# Mutating a minibinder against an HNH endonuclease

The surface this minibinder covers on its target, an HNH endonuclease from Pseudomonadota, is a patchwork of helices and loops, with arginines and lysines set among aromatic rings and a glutamate.

Target sequence: MNTVKIKMTGGRYGDFRNANEIAGYLNSKGNITGRSHPIGYTWHHLNDYDPITNTTTMQLVKIEAHKATYPHAGSVSQFEEYHQVKYETPQAKAKAKDFFTKASKKC

Starting binder, 92 residues: SKEEEEAMELFESLMDTLYKLELNEFKSKEDAYEYLQALVKMAREAKPYSPSLARIYNRLESLAKSSPSMSFSEIQKELREIIEESEAILEQ

This is the structural model for those sequences.
């Protein structure tokens, strides 16, 4: 599976972990991590950020193809603009956490 | 636990920074500084929970203190080395 929808976490490691969990990619220890997708590939954030659900589509691509699209204007940039934060900072992760608290079930 | 949450948050932020280094996404020395300062703050909050976390903090803080006299290339190289060591420590 190479196309999945995730809830964004404010950081790429968490986004990749979520994508790998949905796609079913395990590392050699049998664990889902932010690095468990196949060697030579990475997850690409498409430009379909939905601020109501805090979701985006992730597409598994070869690393060389991903580098060719730098800098990305995808859902990372859309998240940053909507929430007025820089992705992969504590502030971005706090925004994603607040959304999970308000939008998902609470124990 | 709070201990596990702090360690995981630091680890994820280190990996995020490693991705930026691998993809050559830092635009300038100042851009790299911003992420380094966030890592130092996060590591400072995590360091009371273990000697391994305290060592990561010490490495990051030392780089931050030295960084005004370092080039953009030198900072990126050292930051990558710190993160790779931290990954080995934290992913046991």
């Amino acid at each position: 599976m190479n196309t999945v929808k995730i809830k964004m976490t404010g950081g790429r490691y968490g986004d990749f972990r979520n994508a790998n969990e949905i796609a079913g990619y395990l590392n050699s220890k049998g664990n889902i991590t932010g690095r468990s997708h196949p060697i030579g590939y990475t997850w690409h954030h498409l430009n379909d950020y939905d601020p109501i659900t805090n979701t985006t589509t992730m597409q598994l691509v070869k690393i060389e193809a991903h580098k060719a699209t730098y800098p990305h204007a995808g859902s990372v940039s859309q998240f940053e603009e909507y929430h007025q934060v820089k992705y992969e900072t504590p502030q971005a992760k706090a925004k994603a956490k607040d959304f999970f608290t308000k939008a998902s079930k609470k124990c | 636990s709070k201990e596990e949450e702090e360690a995981m948050e630091l680890f994820e932020s280190l990996m995020d920074t490693l991705y930026k280094l691998e993809l050559n996404e830092f635009k300038s020395k100042e851009d790299a500084y911003e992420y380094l300062q966030a890592l130092v703050k996060m590591a400072r909050e995590a360091k009371p929970y273990s000697p391994s976390l305290a060592r990561i903090y010490n490495r990051l803080e030392s780089l931050a203190k030295s960084s005004p006299s370092m080039s953009f290339s030198e900072i990126q190289k050292e930051l990558r080395e710190i993160i790779e060591e931290s990954e080995a420590i934290l992913e046991q």

All structures and binding outcomes here are computational estimates, and none has been measured. Each variant is made from the incumbent, the best design so far.

## M15E

Problem: What does glutamate do in place of methionine 15, in the binder's first helix?

Solution: Predicted binding is improved, and M15E joins the incumbent. Glutamate keeps methionine's packing against target Y13 and adds packing and a salt bridge with target R35. That pairing probably outweighs the bridge that binder E87 loses to the same arginine.

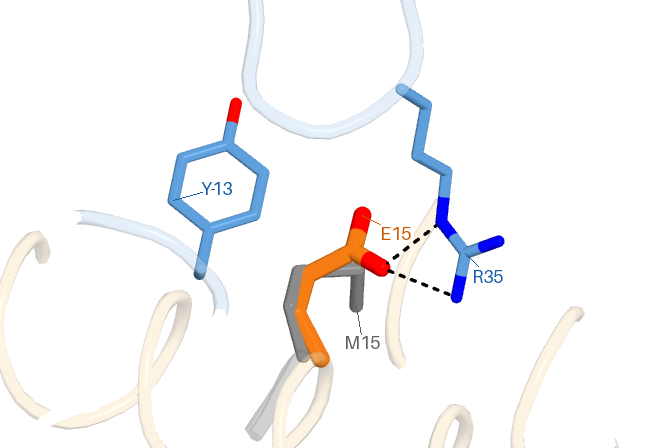
M15E, with the old side chain gray, the new one orange, and target Y13 and R35 blue. Throughout, dashed lines are the polar contacts of just the one model drawn; the text goes by what most predictions agree on, which may be fewer bonds.

## E9D and E12D

Problem: What if two first-helix acids each become a carbon shorter?

Solution: The pair is computed to be favorable and is carried forward. D9 forms a salt bridge with target K97, which E9 only grazed in the incumbent. D12 stays against target Y13 and bridges to R17. Shorter acids seem to place their charges better, though neither is tested alone.

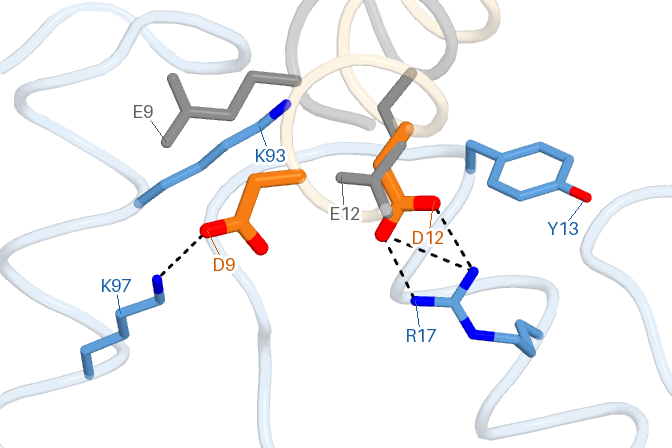
E9D and E12D with target Y13, R17, K93 and K97.

## D16V, E25W and E87Q

Problem: How does the binder fare with three acids neutralized?

Solution: Predicted binding is sharply reduced, and no reliable pose emerges. In the incumbent, first-helix D16 hydrogen-bonds to the backbone of target R12 and Y13 and pairs with K93, while loop residue E25 pairs with target R12. Losing these probably matters more than changing E87, on the fringe in helix four.

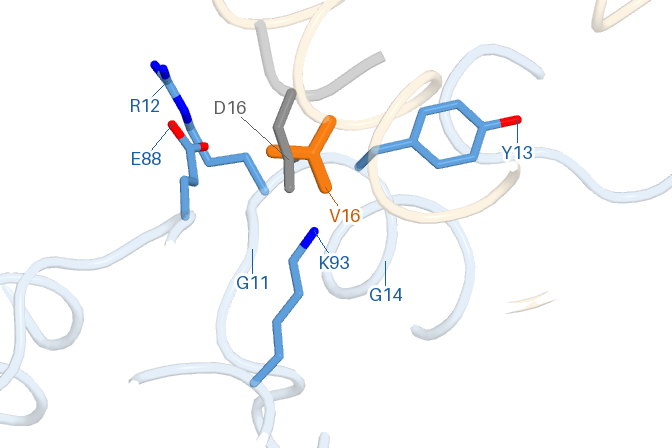
D16V laid onto the incumbent's pose, near target R12, Y13, E88 and K93.

## L18Y, L23R and E25R

Problem: What comes of adding a tyrosine and two arginines around the first helix's end?

Solution: The predicted effect is strongly negative. Positions 18 and 23 remain marginal contacts. R25 still lies against target Y70, but faces target R12 with a like charge where there was a salt bridge, a plausible source of repulsion.

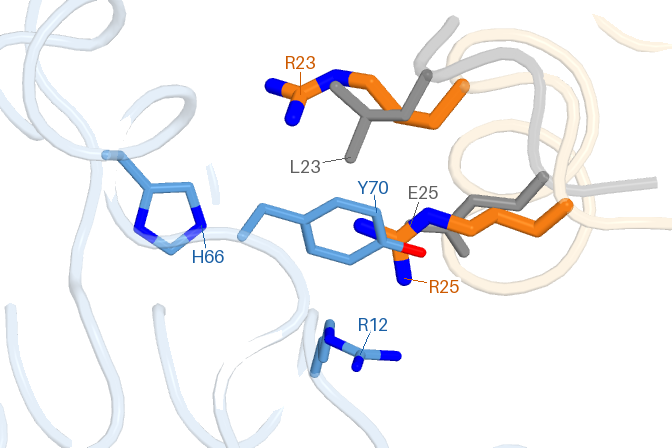
L23R and E25R with target R12, H66 and Y70.

## E15M and K47A

Problem: What if methionine returns to position 15 while a loop lysine becomes alanine?

Solution: This variant is predicted to be very harmful. M15 touches target Y13 and R35 but cannot form the salt bridge. Position 47 has no stable target contact either way, so the lost charge pair is the likelier cause.

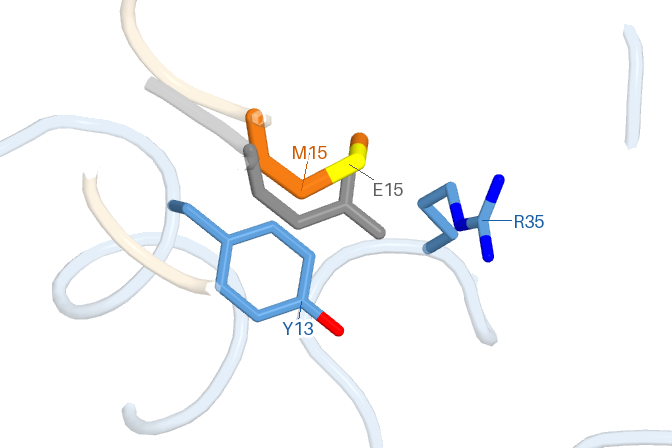
E15M beside target Y13 and R35.

## E15R, D16W and E25K

Problem: How do two bases and a tryptophan compare with three binder acids?

Solution: They are computed to be highly unfavorable, leaving the pose uncertain. Positive charges replace the partners of target R35 and R12, and a bulky ring replaces the backbone-binding aspartate. Any of these could contribute.

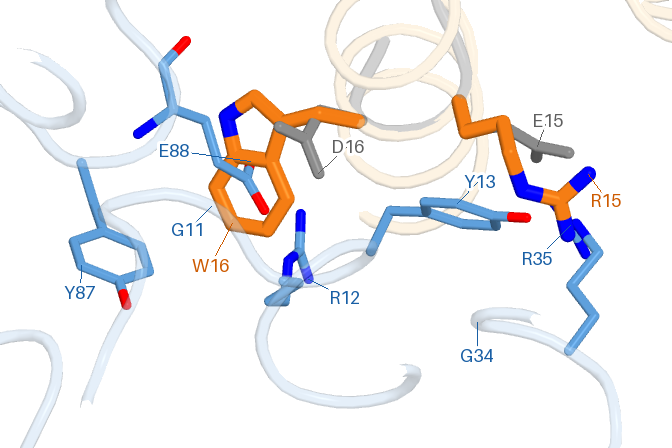
E15R and D16W laid onto the incumbent's pose, near target R12, Y13, R35 and E88.

## Y19L and R80E

Problem: What happens when a first-helix tyrosine becomes leucine and a fourth-helix charge flips?

Solution: Predicted binding is reduced. Leucine retains packing with target R12, Y13 and F16, but gives up tyrosine's contact with target R35 and hydrogen bond to the G34 backbone. Position 80 makes no lasting target contact, which points toward Y19L.

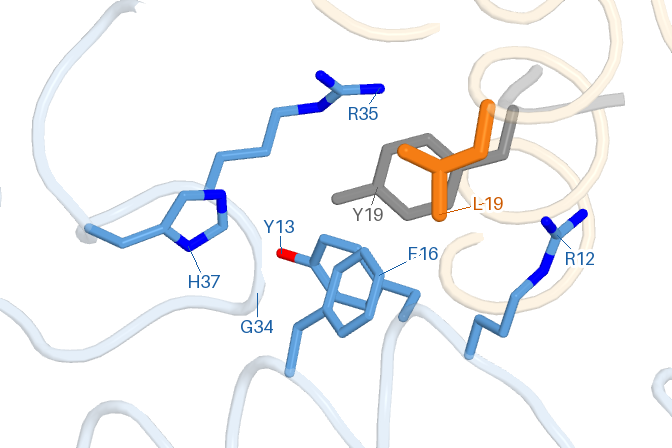
Y19L among target R12, Y13, F16, G34 and R35.

## E22W and E91Y

Problem: How do aromatics fare in place of glutamates in helices one and four?

Solution: Their predicted effect is strongly negative. E22 gives up a salt bridge to target R35, and E91 one to target K29. W22 settles against target I63 and K67, Y91 finds no steady partner, and the binder shifts. The new packing apparently cannot repay the losses.

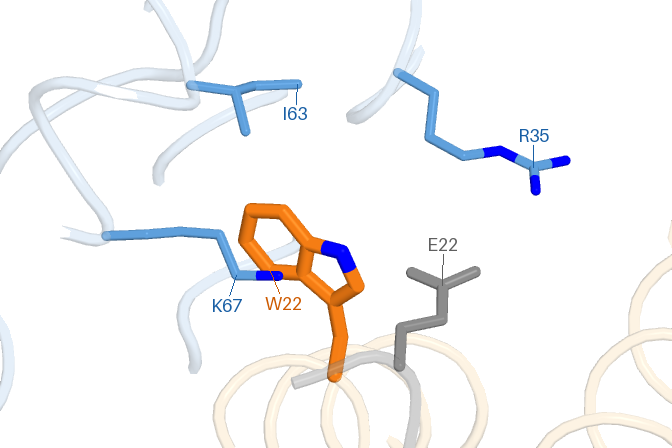
E22W with target R35, I63 and K67.

## K20T, E22W and E91N

Problem: What if that tryptophan comes with two small polar residues?

Solution: Predicted binding is greatly reduced. First-helix T20 hydrogen-bonds to target R12 and E88, and W22 again meets target I63 and K67 in a shifted pose. However, the replaced residues' salt bridges to target E88, R35 and K29 disappear, which may explain the drop.

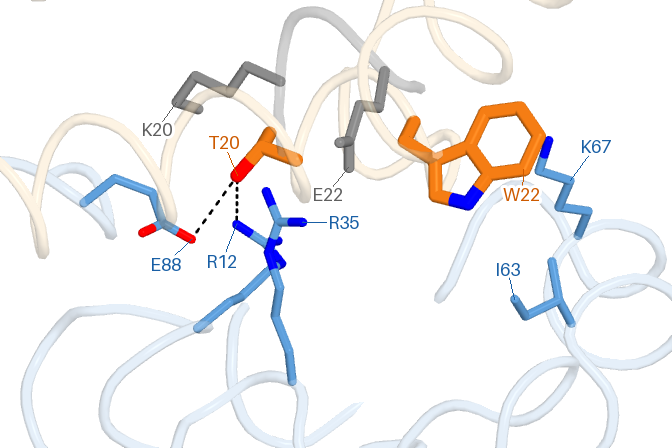
K20T and E22W with target R12, R35, I63, K67 and E88.

## S13Y

Problem: What does enlarging a first-helix serine to tyrosine do?

Solution: This lone mutation is predicted to be very harmful, with no dependable placement of the binder. Serine hydrogen-bonds to target K93, and the much larger ring probably does not fit that spot.

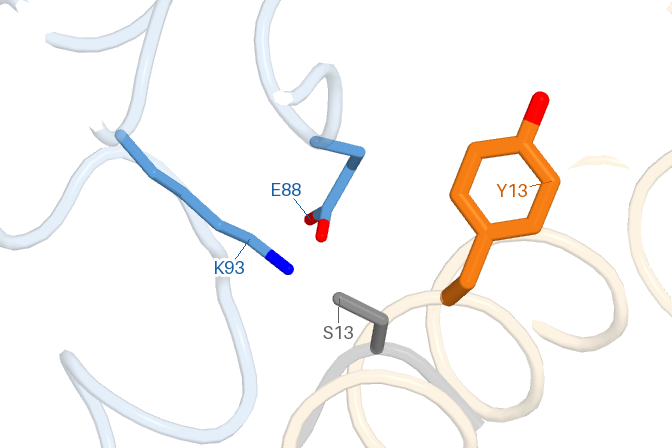
Binder S13Y near target E88 and K93.

## Y35H and E91D

Problem: How do smaller side chains perform in helices two and four?

Solution: They are computed to be unfavorable. H35 loses tyrosine's packing and hydrogen bond with target K86. D91 keeps its charge but no longer bridges to target K29, suggesting that reach matters. Binder K20 also lets go of target E88.

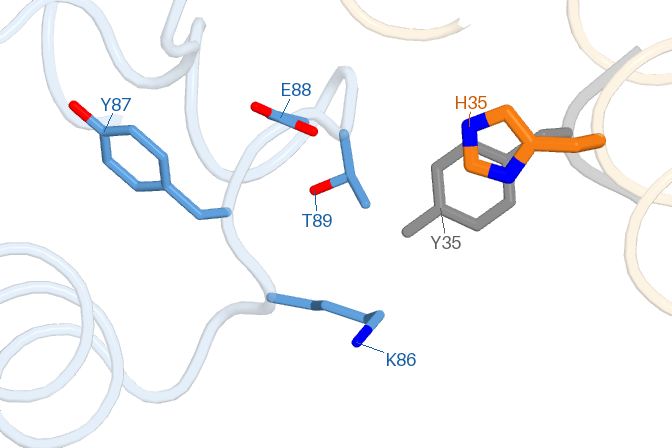
Y35H beside target K86, Y87, E88 and T89.

## K20Q

Problem: What follows when binder lysine 20 becomes neutral glutamine?

Solution: The predicted effect is large and negative. Glutamine still rests against target E88 but lacks the salt bridge. That attraction appears to be worth more than relief from the like charge of nearby target R12.

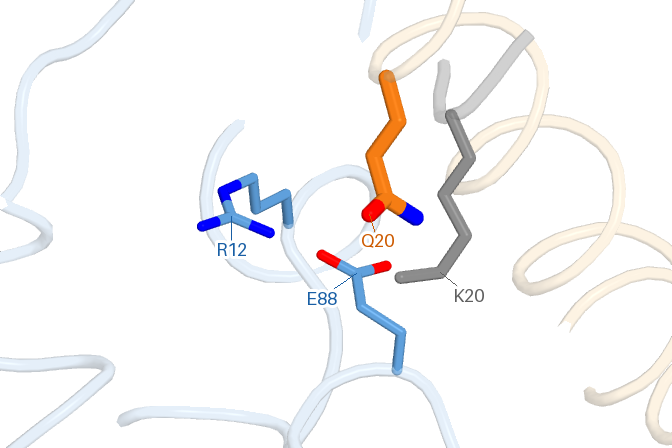
K20Q with target R12 and E88.

## L23F, Y35W and A38M

Problem: What do larger hydrophobic side chains do in the first two helices?

Solution: Predicted binding is improved, and all three enter the incumbent. Where L23 only brushed target R12, F23 packs against target T42, H66 and K67. W35 trades a hydrogen bond for broader contact across target K86, E88 and T89. M38 reaches target T89 and P90, which alanine did not. Burying more surface probably helps, though the credit cannot be divided.

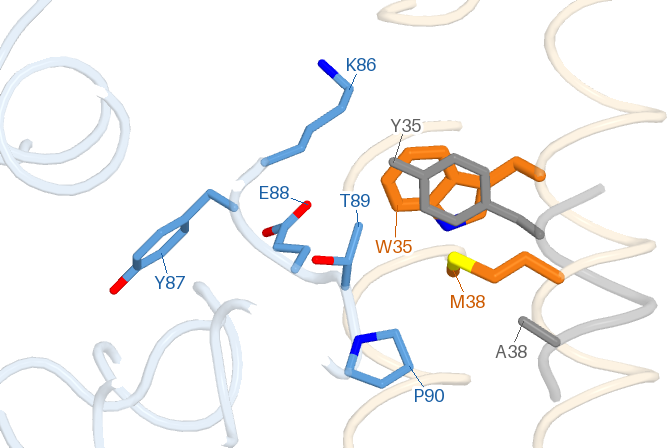
Y35W and A38M along target K86 through P90.

## D12L, Y19F and F23L

Problem: What if the first helix sheds an acid, a hydroxyl and a ring?

Solution: The combination is predicted to be harmful. L12 loses the salt bridge to target R17, F19 cannot hydrogen-bond to target G34, and L23 leaves the patch around target H66. Each loss is a plausible contributor.

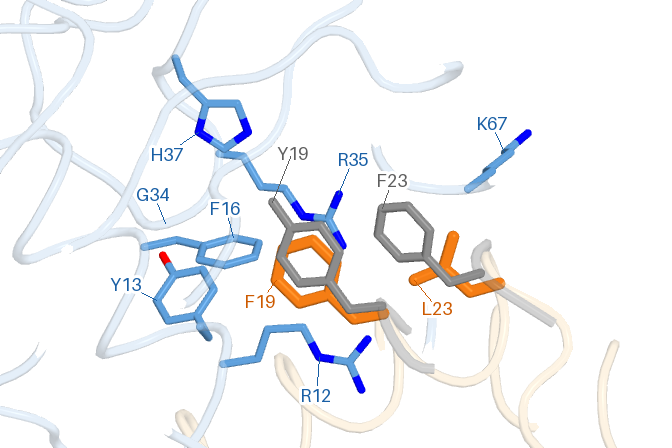
Y19F and F23L with target R12, Y13, F16, G34 and K67.

## F23E and E25I

Problem: What happens if positions 23 and 25 exchange hydrophobic and acidic character?

Solution: The swap is computed to be strongly unfavorable and yields no trustworthy pose. It removes both the ring against target T42, H66 and K67 and the loop acid paired with target R12. What the replacements touch is unknown.

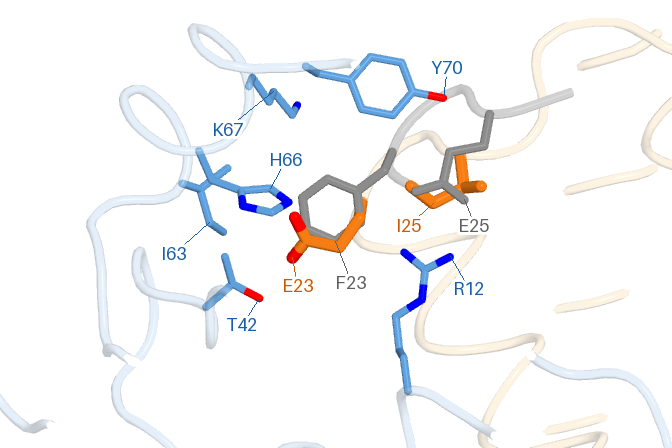
F23E and E25I laid onto the incumbent's pose, near target R12, T42, H66 and K67.

## Y19T

Problem: How does threonine, which also carries a hydroxyl, compare with tyrosine 19?

Solution: Predicted binding is much reduced. Threonine only skims target R12 and R35, losing the packing on F16 and the bond to the G34 backbone. The ring seems necessary both to fill the space and to deliver the hydroxyl.

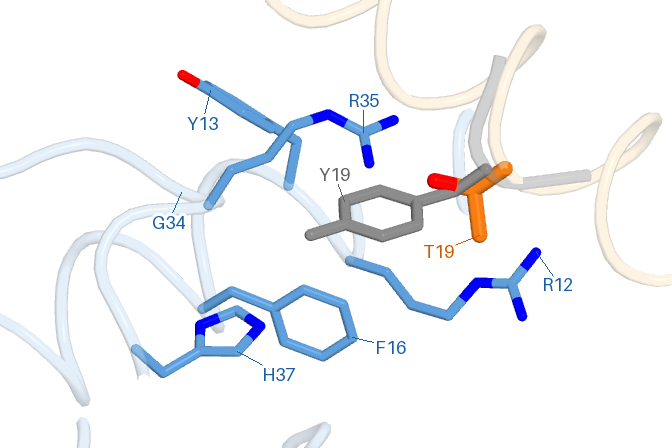
Y19T among target R12, F16, G34 and R35.

## E15F, W35Y and M38S

Problem: What does a ring at position 15 do alongside smaller second-helix residues?

Solution: The predicted effect is heavily negative. F15 keeps target Y13 but loses R35. Binder Y35 exchanges tryptophan's broad packing for a hydrogen bond to the target E88 backbone, and S38 falls short of target T89 and P90. Lost charge pairing and lost packing probably both count.

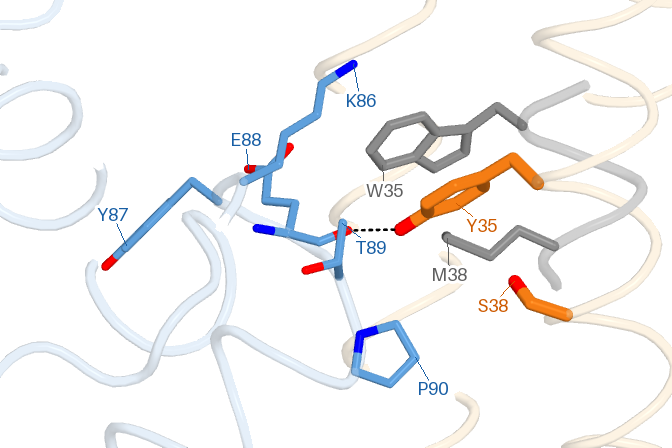
W35Y and M38S along target K86 through P90.

## E25K

Problem: What does reversing this loop charge do on its own?

Solution: E25K is predicted to be highly harmful. The salt bridge with target R12 becomes a meeting of positive charges. This supports the inference that losing E25 also hurt the earlier variants that replaced it.

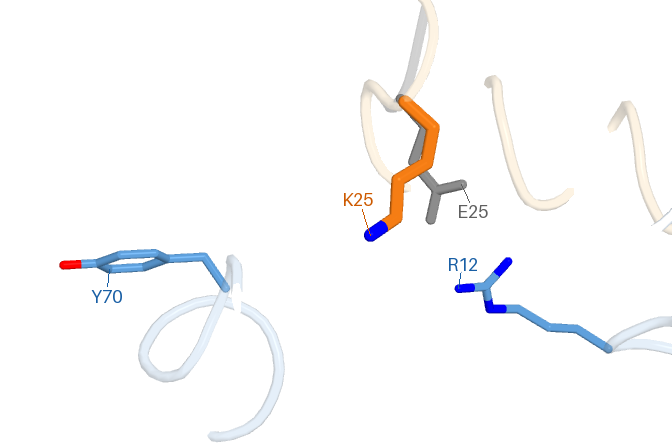
E25K beside target R12 and Y70.

## E15M and F23D

Problem: What if a negative charge moves from position 15 to position 23?

Solution: Predicted binding is reduced. D23 gains a salt bridge with target R12 but forfeits the ring's packing. M15 loses its bridge to target R35, although binder E87 picks one up. The new pairings seem to compensate only partly.

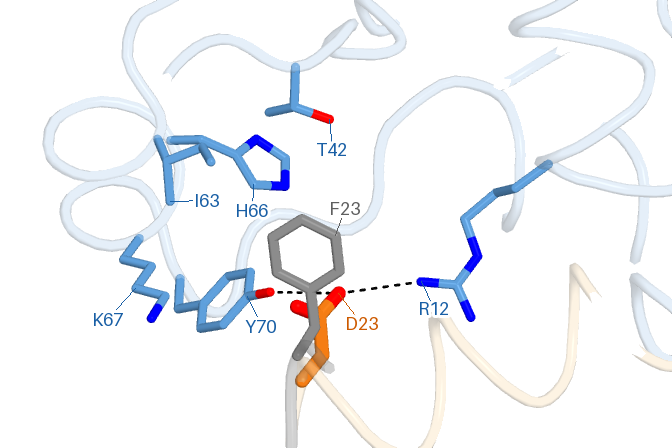
F23D with target R12, T42, H66 and K67.

## What this target wants

The best design carries E9D, E12D, M15E, L23F, Y35W and A38M. Its predicted binding is greatly improved over the start, and its interface is modelled with confidence.

Final sequence: SKEEEEAMDLFDSLEDTLYKLEFNEFKSKEDAYEWLQMLVKMAREAKPYSPSLARIYNRLESLAKSSPSMSFSEIQKELREIIEESEAILEQ

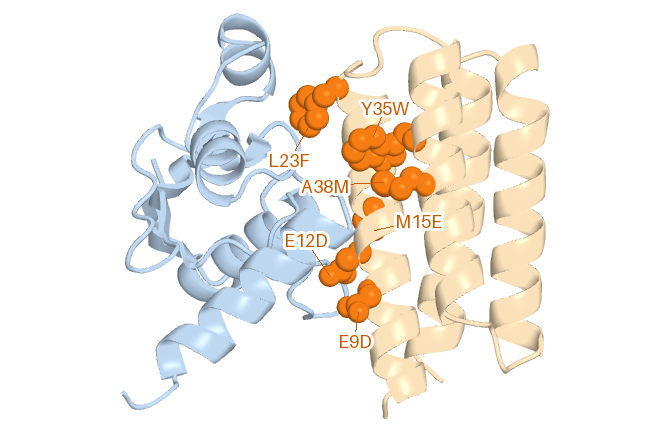
The final complex, with the target pale blue, the binder pale orange and the changed side chains as orange spheres.

The predictions favor acids facing the target's bases: binder D9 at K97, D12 at R17, E15 and E22 at R35, and E25 at R12. Binder D16 holds the target's backbone and K93, which small, polar S13 also contacts. Position 20 favors a positive charge, with lysine pairing with target E88.

They also favor well-placed bulk: tyrosine at 19, for its ring and its bond to target G34; phenylalanine at 23, against target T42, H66 and K67; and tryptophan at 35 with methionine at 38, over target K86 to P90.

The clearest things to avoid, each computed in isolation, are tyrosine at 13, threonine at 19, glutamine at 20 and lysine at 25. Combined variants also caution against replacing D16 or trading salt bridges for hydrophobic packing.